# Reading an antibody interface with a bacterial sulfurtransferase

Target, a bacterial rhodanese-related sulfurtransferase or one domain of it: MDVLDRIQAWHKAQCERGRDLSLGVKIETLKDAPGWNVHIDLAGTPLSGLTLAPYKEGATDKDWLAYRIREDRFEGVGDPTKLHALLYAFLDLAERTMKEQKRLERK

Starting antibody Fv: VH: QVQLVQSGAEVKKPGSSVKVSCKASGGTFSKYAIHWVRQAPGQGLEWMGGILLAYDIIDYNQRFKGRVTITADESTSTAYMELSSLRSEDTAVYYCARHASYYGFDDYLAYWGQGTLVTVSS VL: DIVMTQTPLSLSVTPGQPASISCRSSQSLLFYDLFSALHWYLQKPGQSPQLLIYFEDFRASGVPDRFSGSGSGTDFTLKISRVEAEDVGVYYCMQSLKSPLTFGQGTKLEIK

This is the structural model for those sequences.
Amino acid sequence: MDVLDRIQAWHKAQCERGRDLSLGVKIETLKDAPGWNVHIDLAGTPLSGLTLAPYKEGATDKDWLAYRIREDRFEGVGDPTKLHALLYAFLDLAERTMKEQKRLERK
Amino acid sequence: QVQLVQSGAEVKKPGSSVKVSCKASGGTFSKYAIHWVRQAPGQGLEWMGGILLAYDIIDYNQRFKGRVTITADESTSTAYMELSSLRSEDTAVYYCARHASYYGFDDYLAYWGQGTLVTVSS
Amino acid sequence: DIVMTQTPLSLSVTPGQPASISCRSSQSLLFYDLFSALHWYLQKPGQSPQLLIYFEDFRASGVPDRFSGSGSGTDFTLKISRVEAEDVGVYYCMQSLKSPLTFGQGTKLEIK
Repeated sequence: MDVLDRIQAWHKAQCERGRDLSLGVKIETLKDAPGWNVHIDLAGTPLSGLTLAPYKEGATDKDWLAYRIREDRFEGVGDPTKLHALLYAFLDLAERTMKEQKRLERK
Repeated sequence: QVQLVQSGAEVKKPGSSVKVSCKASGGTFSKYAIHWVRQAPGQGLEWMGGILLAYDIIDYNQRFKGRVTITADESTSTAYMELSSLRSEDTAVYYCARHASYYGFDDYLAYWGQGTLVTVSS
Repeated sequence: DIVMTQTPLSLSVTPGQPASISCRSSQSLLFYDLFSALHWYLQKPGQSPQLLIYFEDFRASGVPDRFSGSGSGTDFTLKISRVEAEDVGVYYCMQSLKSPLTFGQGTKLEIK
């Protein structure tokens, strides 16, 4: 399943869970460098309260990404080729978190 | 378990060179940046340079231009720092330090060696 | 080069009391508007430096929760909520945004 389909399904699922219209996904280009900025609100989602220390990868200004979770927000940045990688990193975490919560609930 | 073990203390004369070694364990040696930081007696910390073999990156603090050579040997998991044309103000403890994560060069220094005292006196 | 300025340069604290150390950078340490590339180290007497706080406010493994970091892009603070005898040493901030990596001058913490 394509990451575009998966992020769309994520957003739809969060809309279906409640009436909090502030819950959103924002994808923008960076202001001061070539690249992407990805913001995903986590309040009221299965990821609420999660903290992820900054992850930073790459050693050049043409091959880099970074992301973190803090204050109920996933924040990711990356060079122009990294939009897929940023969305994948979020979706992998979100889908694994939801799978683990369902496993614990059955117990 | 991450360990950085440095070579022993040295006493050198002005104008000579010193080569300090740093043997690293834990993880894949070529994928971690190794940095060198020195501390003169009673003074603060000063970054000298670093090496990341996987990306063929070697970078130096321009303050030391031409006097510092940083190398590494993956087969022995050992980094080296050589400082030439020694002066009395080069008397210091020399530390190696390593990042926690793969492939980053400019990042925090998570693990430190025990330090190597180099004394430069006539 | 990014200049890191620490204040105070020395600090004498009664055990159990709070302590606060400031670090200011000559330019913003924000990495692509995401997080500050500002880290704190403690060098205990006779020891190598050890990591306390990385990326402004993340505690390294094994660091007690009485240590906390905060800041903006250029102004950063390390706080110790209740100073203990084992906290004696020299505290350094360091930036990792741009080469060369640079440290503050250090703040010596002593117990009264």

The site combines target strand residues, including Y55, K56, E57, W64, A66, R68, R70 and V77, with loop residues such as A53, P54, G58 and A59. Antibody residues carry a VH or VL label, and numbering runs sequentially along each chain.

Every structure here is a model, and every effect on binding comes from a calculation rather than an experiment. Each candidate is compared with the parent, the best design up to that point.

## 1. VL L34D

What happens when aspartate replaces this CDR-L1 leucine?

Prediction: The candidate scores far below the parent and is dropped. VL L34 rests against target A66, E75 and V77 and makes a backbone hydrogen bond with R68. The edited antibody cannot be placed reliably, but a negative charge plausibly suits neither the nonpolar contacts nor the acidic E75.

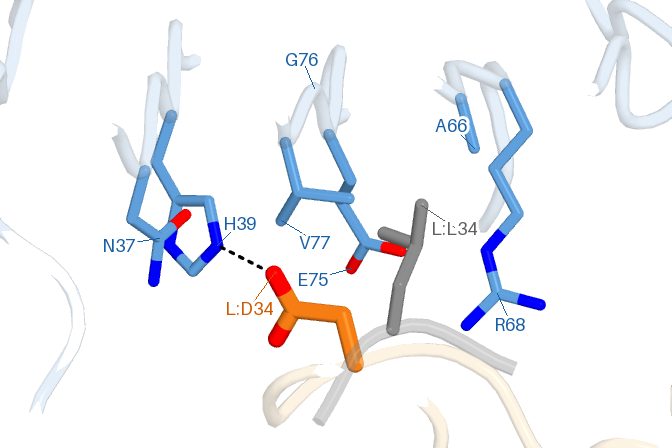
VL L34D, with the old side chain gray, the new one orange, and target residues including A66, R68, E75 and V77 blue. The close-ups each come from a single predicted structure, whose polar contacts are dashed; a bond that most other predictions lack is treated as absent in the text.

## 2. VH Y103F

Does removing a hydroxyl from this CDR-H3 ring matter?

Prediction: The modelled interaction is about as strong as before, so the parent stays. Tyrosine only grazes target G58 and A59, whereas phenylalanine lies against E57. The hydroxyl seems to add little in this parent.

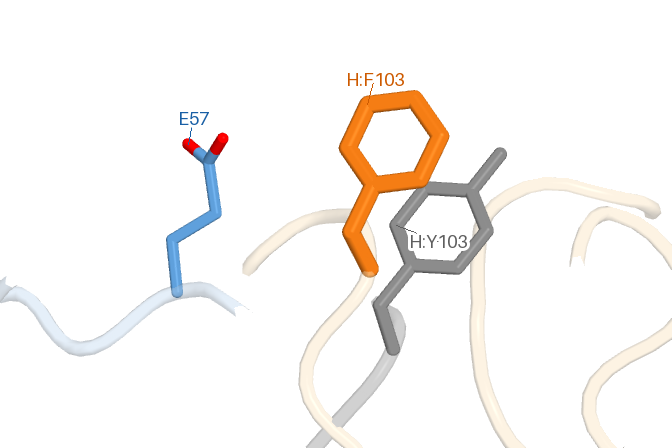
VH Y103F beside target E57.

## 3. VH I57V

How does a smaller branched side chain fare in CDR-H2?

Prediction: This is a better predicted binder, and it becomes the parent. Isoleucine sits against target A59, which valine scarcely reaches in this model. Elsewhere, VH Y103 gains a hydrogen bond between its backbone and that of target G58, and VL F58 meets target T51. Trimming the side chain may let neighbouring loops settle closer.

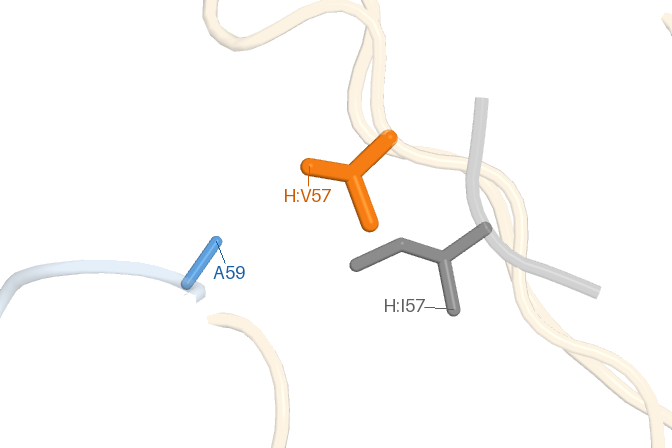
VH I57V beside target A59.

## 4. VL F31E

What follows from exchanging a CDR-L1 phenylalanine for glutamate?

Prediction: Predicted affinity is far lower, and phenylalanine stays. Its ring lies against target K56, W64 and A66. Glutamate might seem a partner for the lysine, but no dependable model of that complex emerges. The likely cost is the loss of a broad nonpolar face against the tryptophan, the alanine and the lysine's hydrocarbon stem.

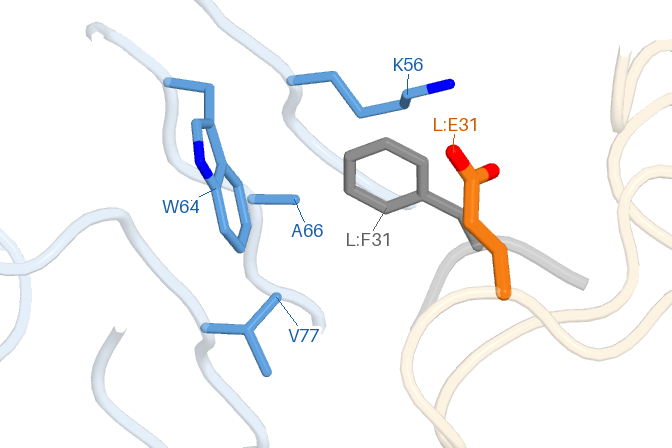
VL F31E with target K56, W64, A66 and V77.

## 5. VH S101K

What does a long, positive side chain do in place of this CDR-H3 serine?

Prediction: The edit is expected to enhance affinity and is carried forward. Serine and lysine both touch target Y55, and no new partner appears, so the contacts do not explain the gain.

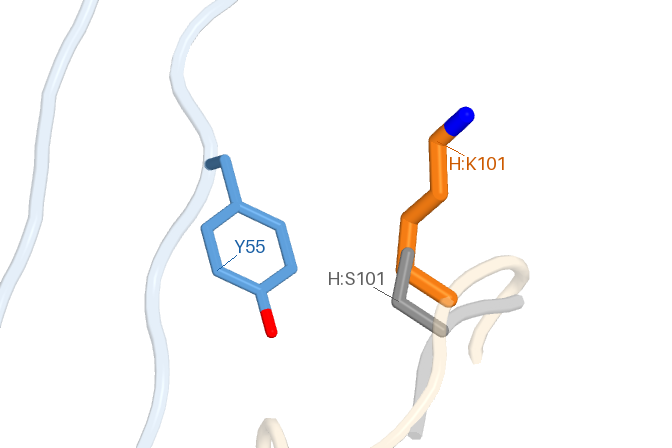
VH S101K beside target Y55.

## 6. VL A37D

How does aspartate compare with alanine at this CDR-L1 position?

Prediction: The modelled interaction gets stronger, and the candidate becomes the parent. Alanine has no consistent contact with the target. Aspartate reaches target K56 and forms a salt bridge, which probably accounts for the gain by giving a lysine flanked by antibody rings an opposite charge.

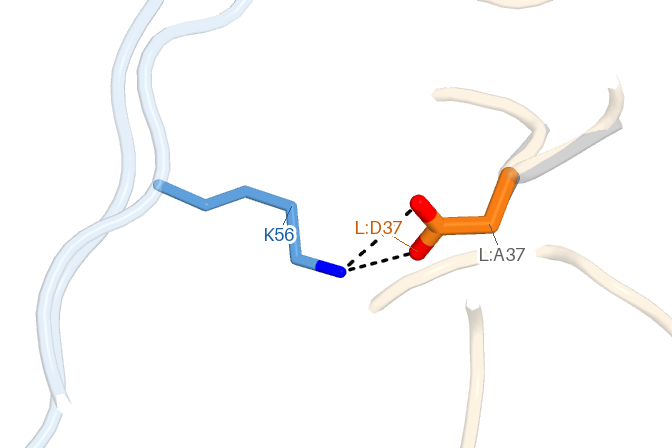
VL A37D beside target K56.

## 7. VL D37I

What if the same position carries isoleucine?

Prediction: The result is a much poorer predicted binder, so aspartate is kept. Isoleucine still touches target K56 but cannot pair with its charge. VH Y102 also loses its backbone hydrogen bond with target Y55, and CDR-L1 trades contacts with target L30 and V77 for others with A66 and R68. Simply filling the space beside the lysine appears insufficient.

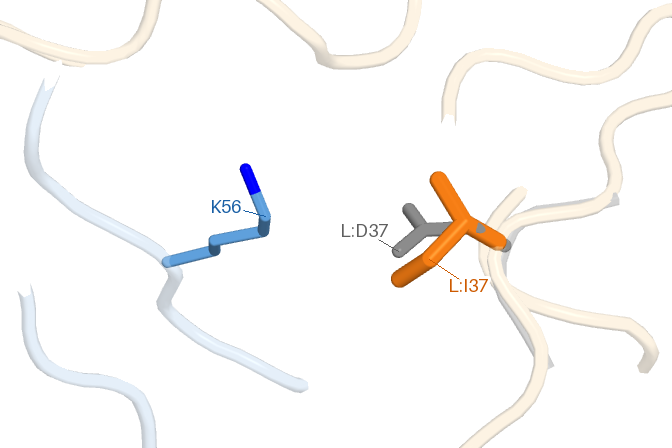
VL D37I beside target K56.

## 8. VL D57S

What is the effect of turning this CDR-L2 aspartate into serine?

Prediction: The edit is expected to reduce affinity and is set aside. Aspartate forms a salt bridge with target R70, while the shorter, neutral serine finds no lasting partner. VL F58 also slips off R70, and VL F31 off target V77. The charge pair may both attract the arginine and hold it against the neighbouring ring.

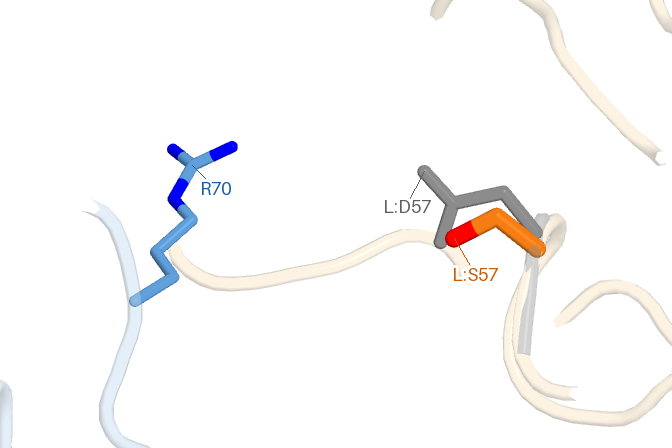
VL D57S beside target R70.

## 9. VH Y55K

How does lysine fare in place of this CDR-H2 tyrosine?

Prediction: The candidate scores about level with the parent, which is retained. Tyrosine covers target G58 and A59, whereas lysine forms salt bridges with target E57 and D63. These may only repay the lost ring contact and the cost of taking water away from charged groups.

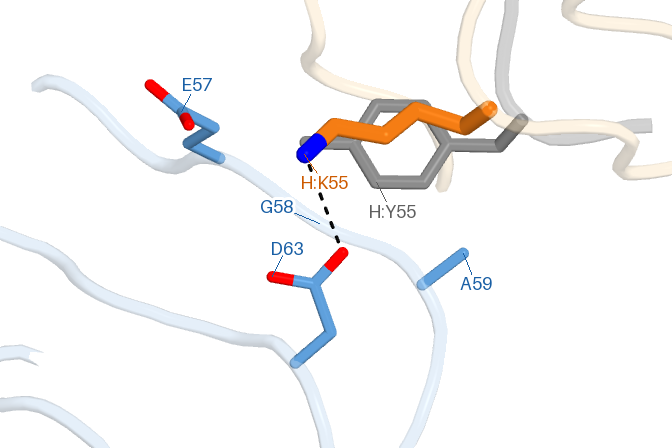
VH Y55K with target E57, G58, A59 and D63.

## 10. VH G104Y

What happens when a CDR-H3 glycine acquires an aromatic side chain?

Prediction: Predicted affinity is lower, and glycine remains. Glycine just brushes target K56. Tyrosine presses against K56, E57 and G58, and VH D107 now meets K56 too. However, VH V57 and VH F105 lose contact with target A59, and the hydrogen bond from VH Y102 to target Y55 disappears. The added bulk, or the loss of glycine's flexibility, probably shifts the loop.

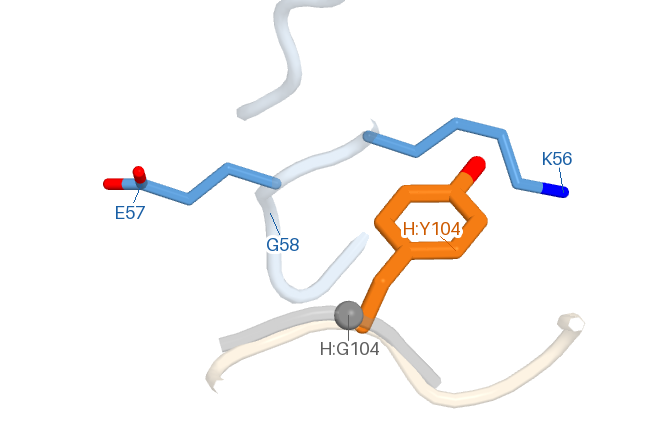
VH G104Y with target K56, E57 and G58.

## 11. VH K101Y

How does tyrosine compare with the lysine now in CDR-H3?

Prediction: The modelled interaction gets weaker, so lysine is kept. Tyrosine contacts target Y55, just as lysine and serine do. Lysine's charge or flexibility could matter, but the contacts leave the preference unexplained.

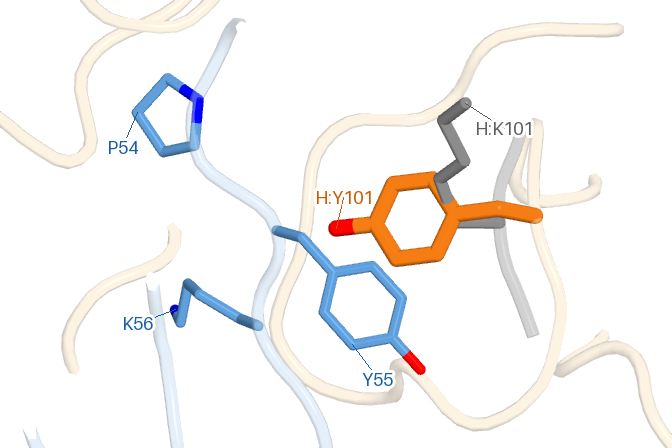
VH K101Y with target P54, Y55 and K56.

## 12. VL F58P

What does proline do in place of this CDR-L2 phenylalanine?

Prediction: The candidate scores far below the parent and is discarded. Phenylalanine spans target T51, A53, P54 and R70, while proline keeps only A53. VL L34 gains contacts with target A66 and Y67, but VH V57, VH Y102 and VL F31 lose theirs with target A59, Y55 and V77, respectively. Besides removing the aromatic ring, proline restricts the backbone and may alter how the whole antibody sits.

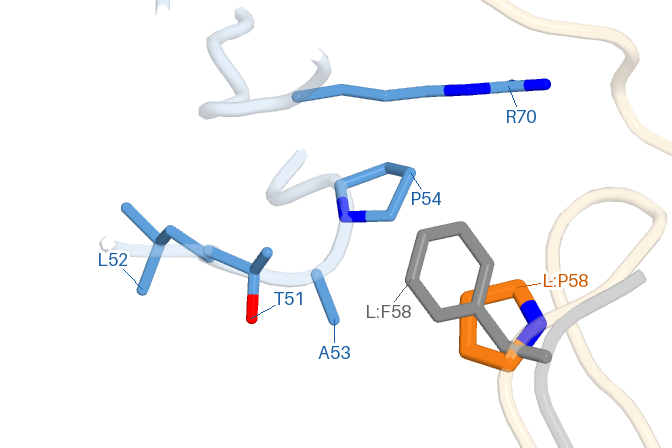
VL F58P with target T51, A53, P54 and R70.

## 13. VL S96A

Does exchanging this CDR-L3 serine for alanine make a difference?

Prediction: Computed affinity is essentially unchanged, and the parent keeps serine. Both residues make a backbone hydrogen bond with target K56, which suggests that the contact does not need the serine hydroxyl.

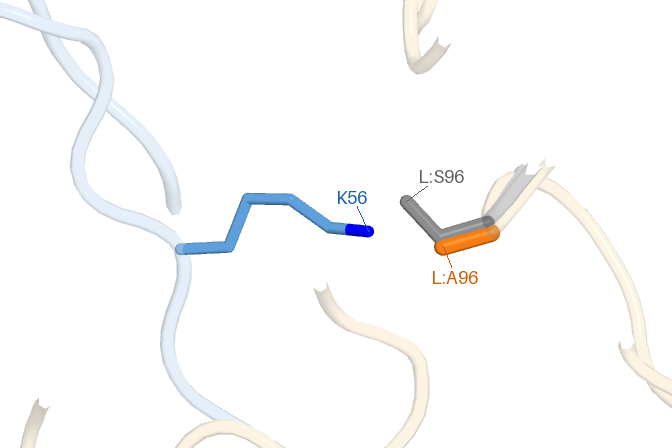
VL S96A beside target K56.

## 14. VL F58N

What does asparagine do in place of the same CDR-L2 phenylalanine that proline replaced?

Prediction: This is a poorer predicted binder, so phenylalanine stays. The small polar amide only skims target A53, P54 and R70, where the ring fits closely, and VL Y32 loses contact with target L30. The penalty is milder than with proline, consistent with both edits losing the aromatic surface and proline also constraining the loop.

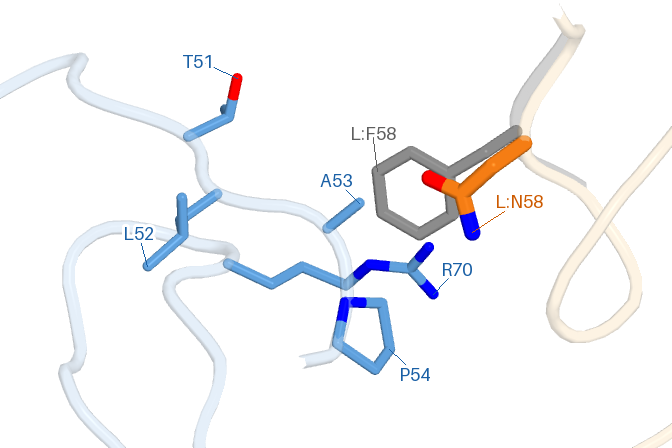
VL F58N with target T51, A53, P54 and R70.

## What the target wants from a binder

The best design carries VH I57V/S101K and VL A37D, and its predicted affinity is far higher than that of the starting antibody.

Its sequence: VH: QVQLVQSGAEVKKPGSSVKVSCKASGGTFSKYAIHWVRQAPGQGLEWMGGILLAYDVIDYNQRFKGRVTITADESTSTAYMELSSLRSEDTAVYYCARHAKYYGFDDYLAYWGQGTLVTVSS VL: DIVMTQTPLSLSVTPGQPASISCRSSQSLLFYDLFSDLHWYLQKPGQSPQLLIYFEDFRASGVPDRFSGSGSGTDFTLKISRVEAEDVGVYYCMQSLKSPLTFGQGTKLEIK

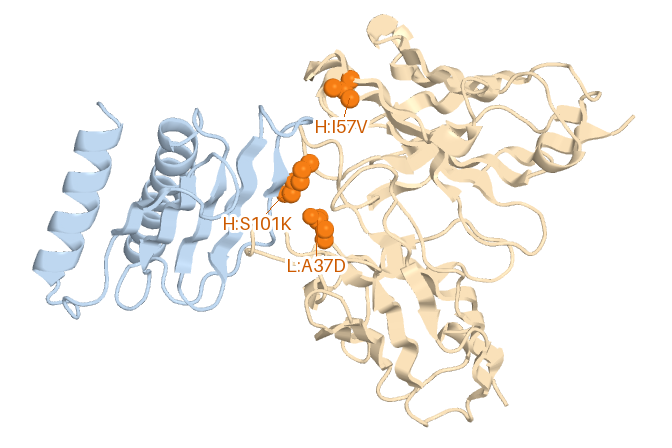
The final complex, with the target pale blue, the antibody pale orange, and the side chains from VH I57V/S101K and VL A37D as orange spheres.

The predictions favor a broad nonpolar surface on VL. VL F31 and VL L34 cover the target strands around W64, A66 and V77, and VL F58 lies across target T51, A53, P54 and R70. Alongside that surface they favor acidic side chains facing the target's positive charges: VL D37 for K56 and VL D57 for R70.

In VH, the models prefer valine to isoleucine at 57, glycine to tyrosine at 104, and lysine to serine or tyrosine at 101. VH Y55K, VH Y103F and VL S96A are each tolerated without a clear predicted gain.

The predictions argue against putting acids at VL 31 or 34, removing either VL salt bridge, or giving up the aromatic ring at VL 58, especially for proline. They also discourage bulk at VH 104, where new local contacts come with losses elsewhere in the interface.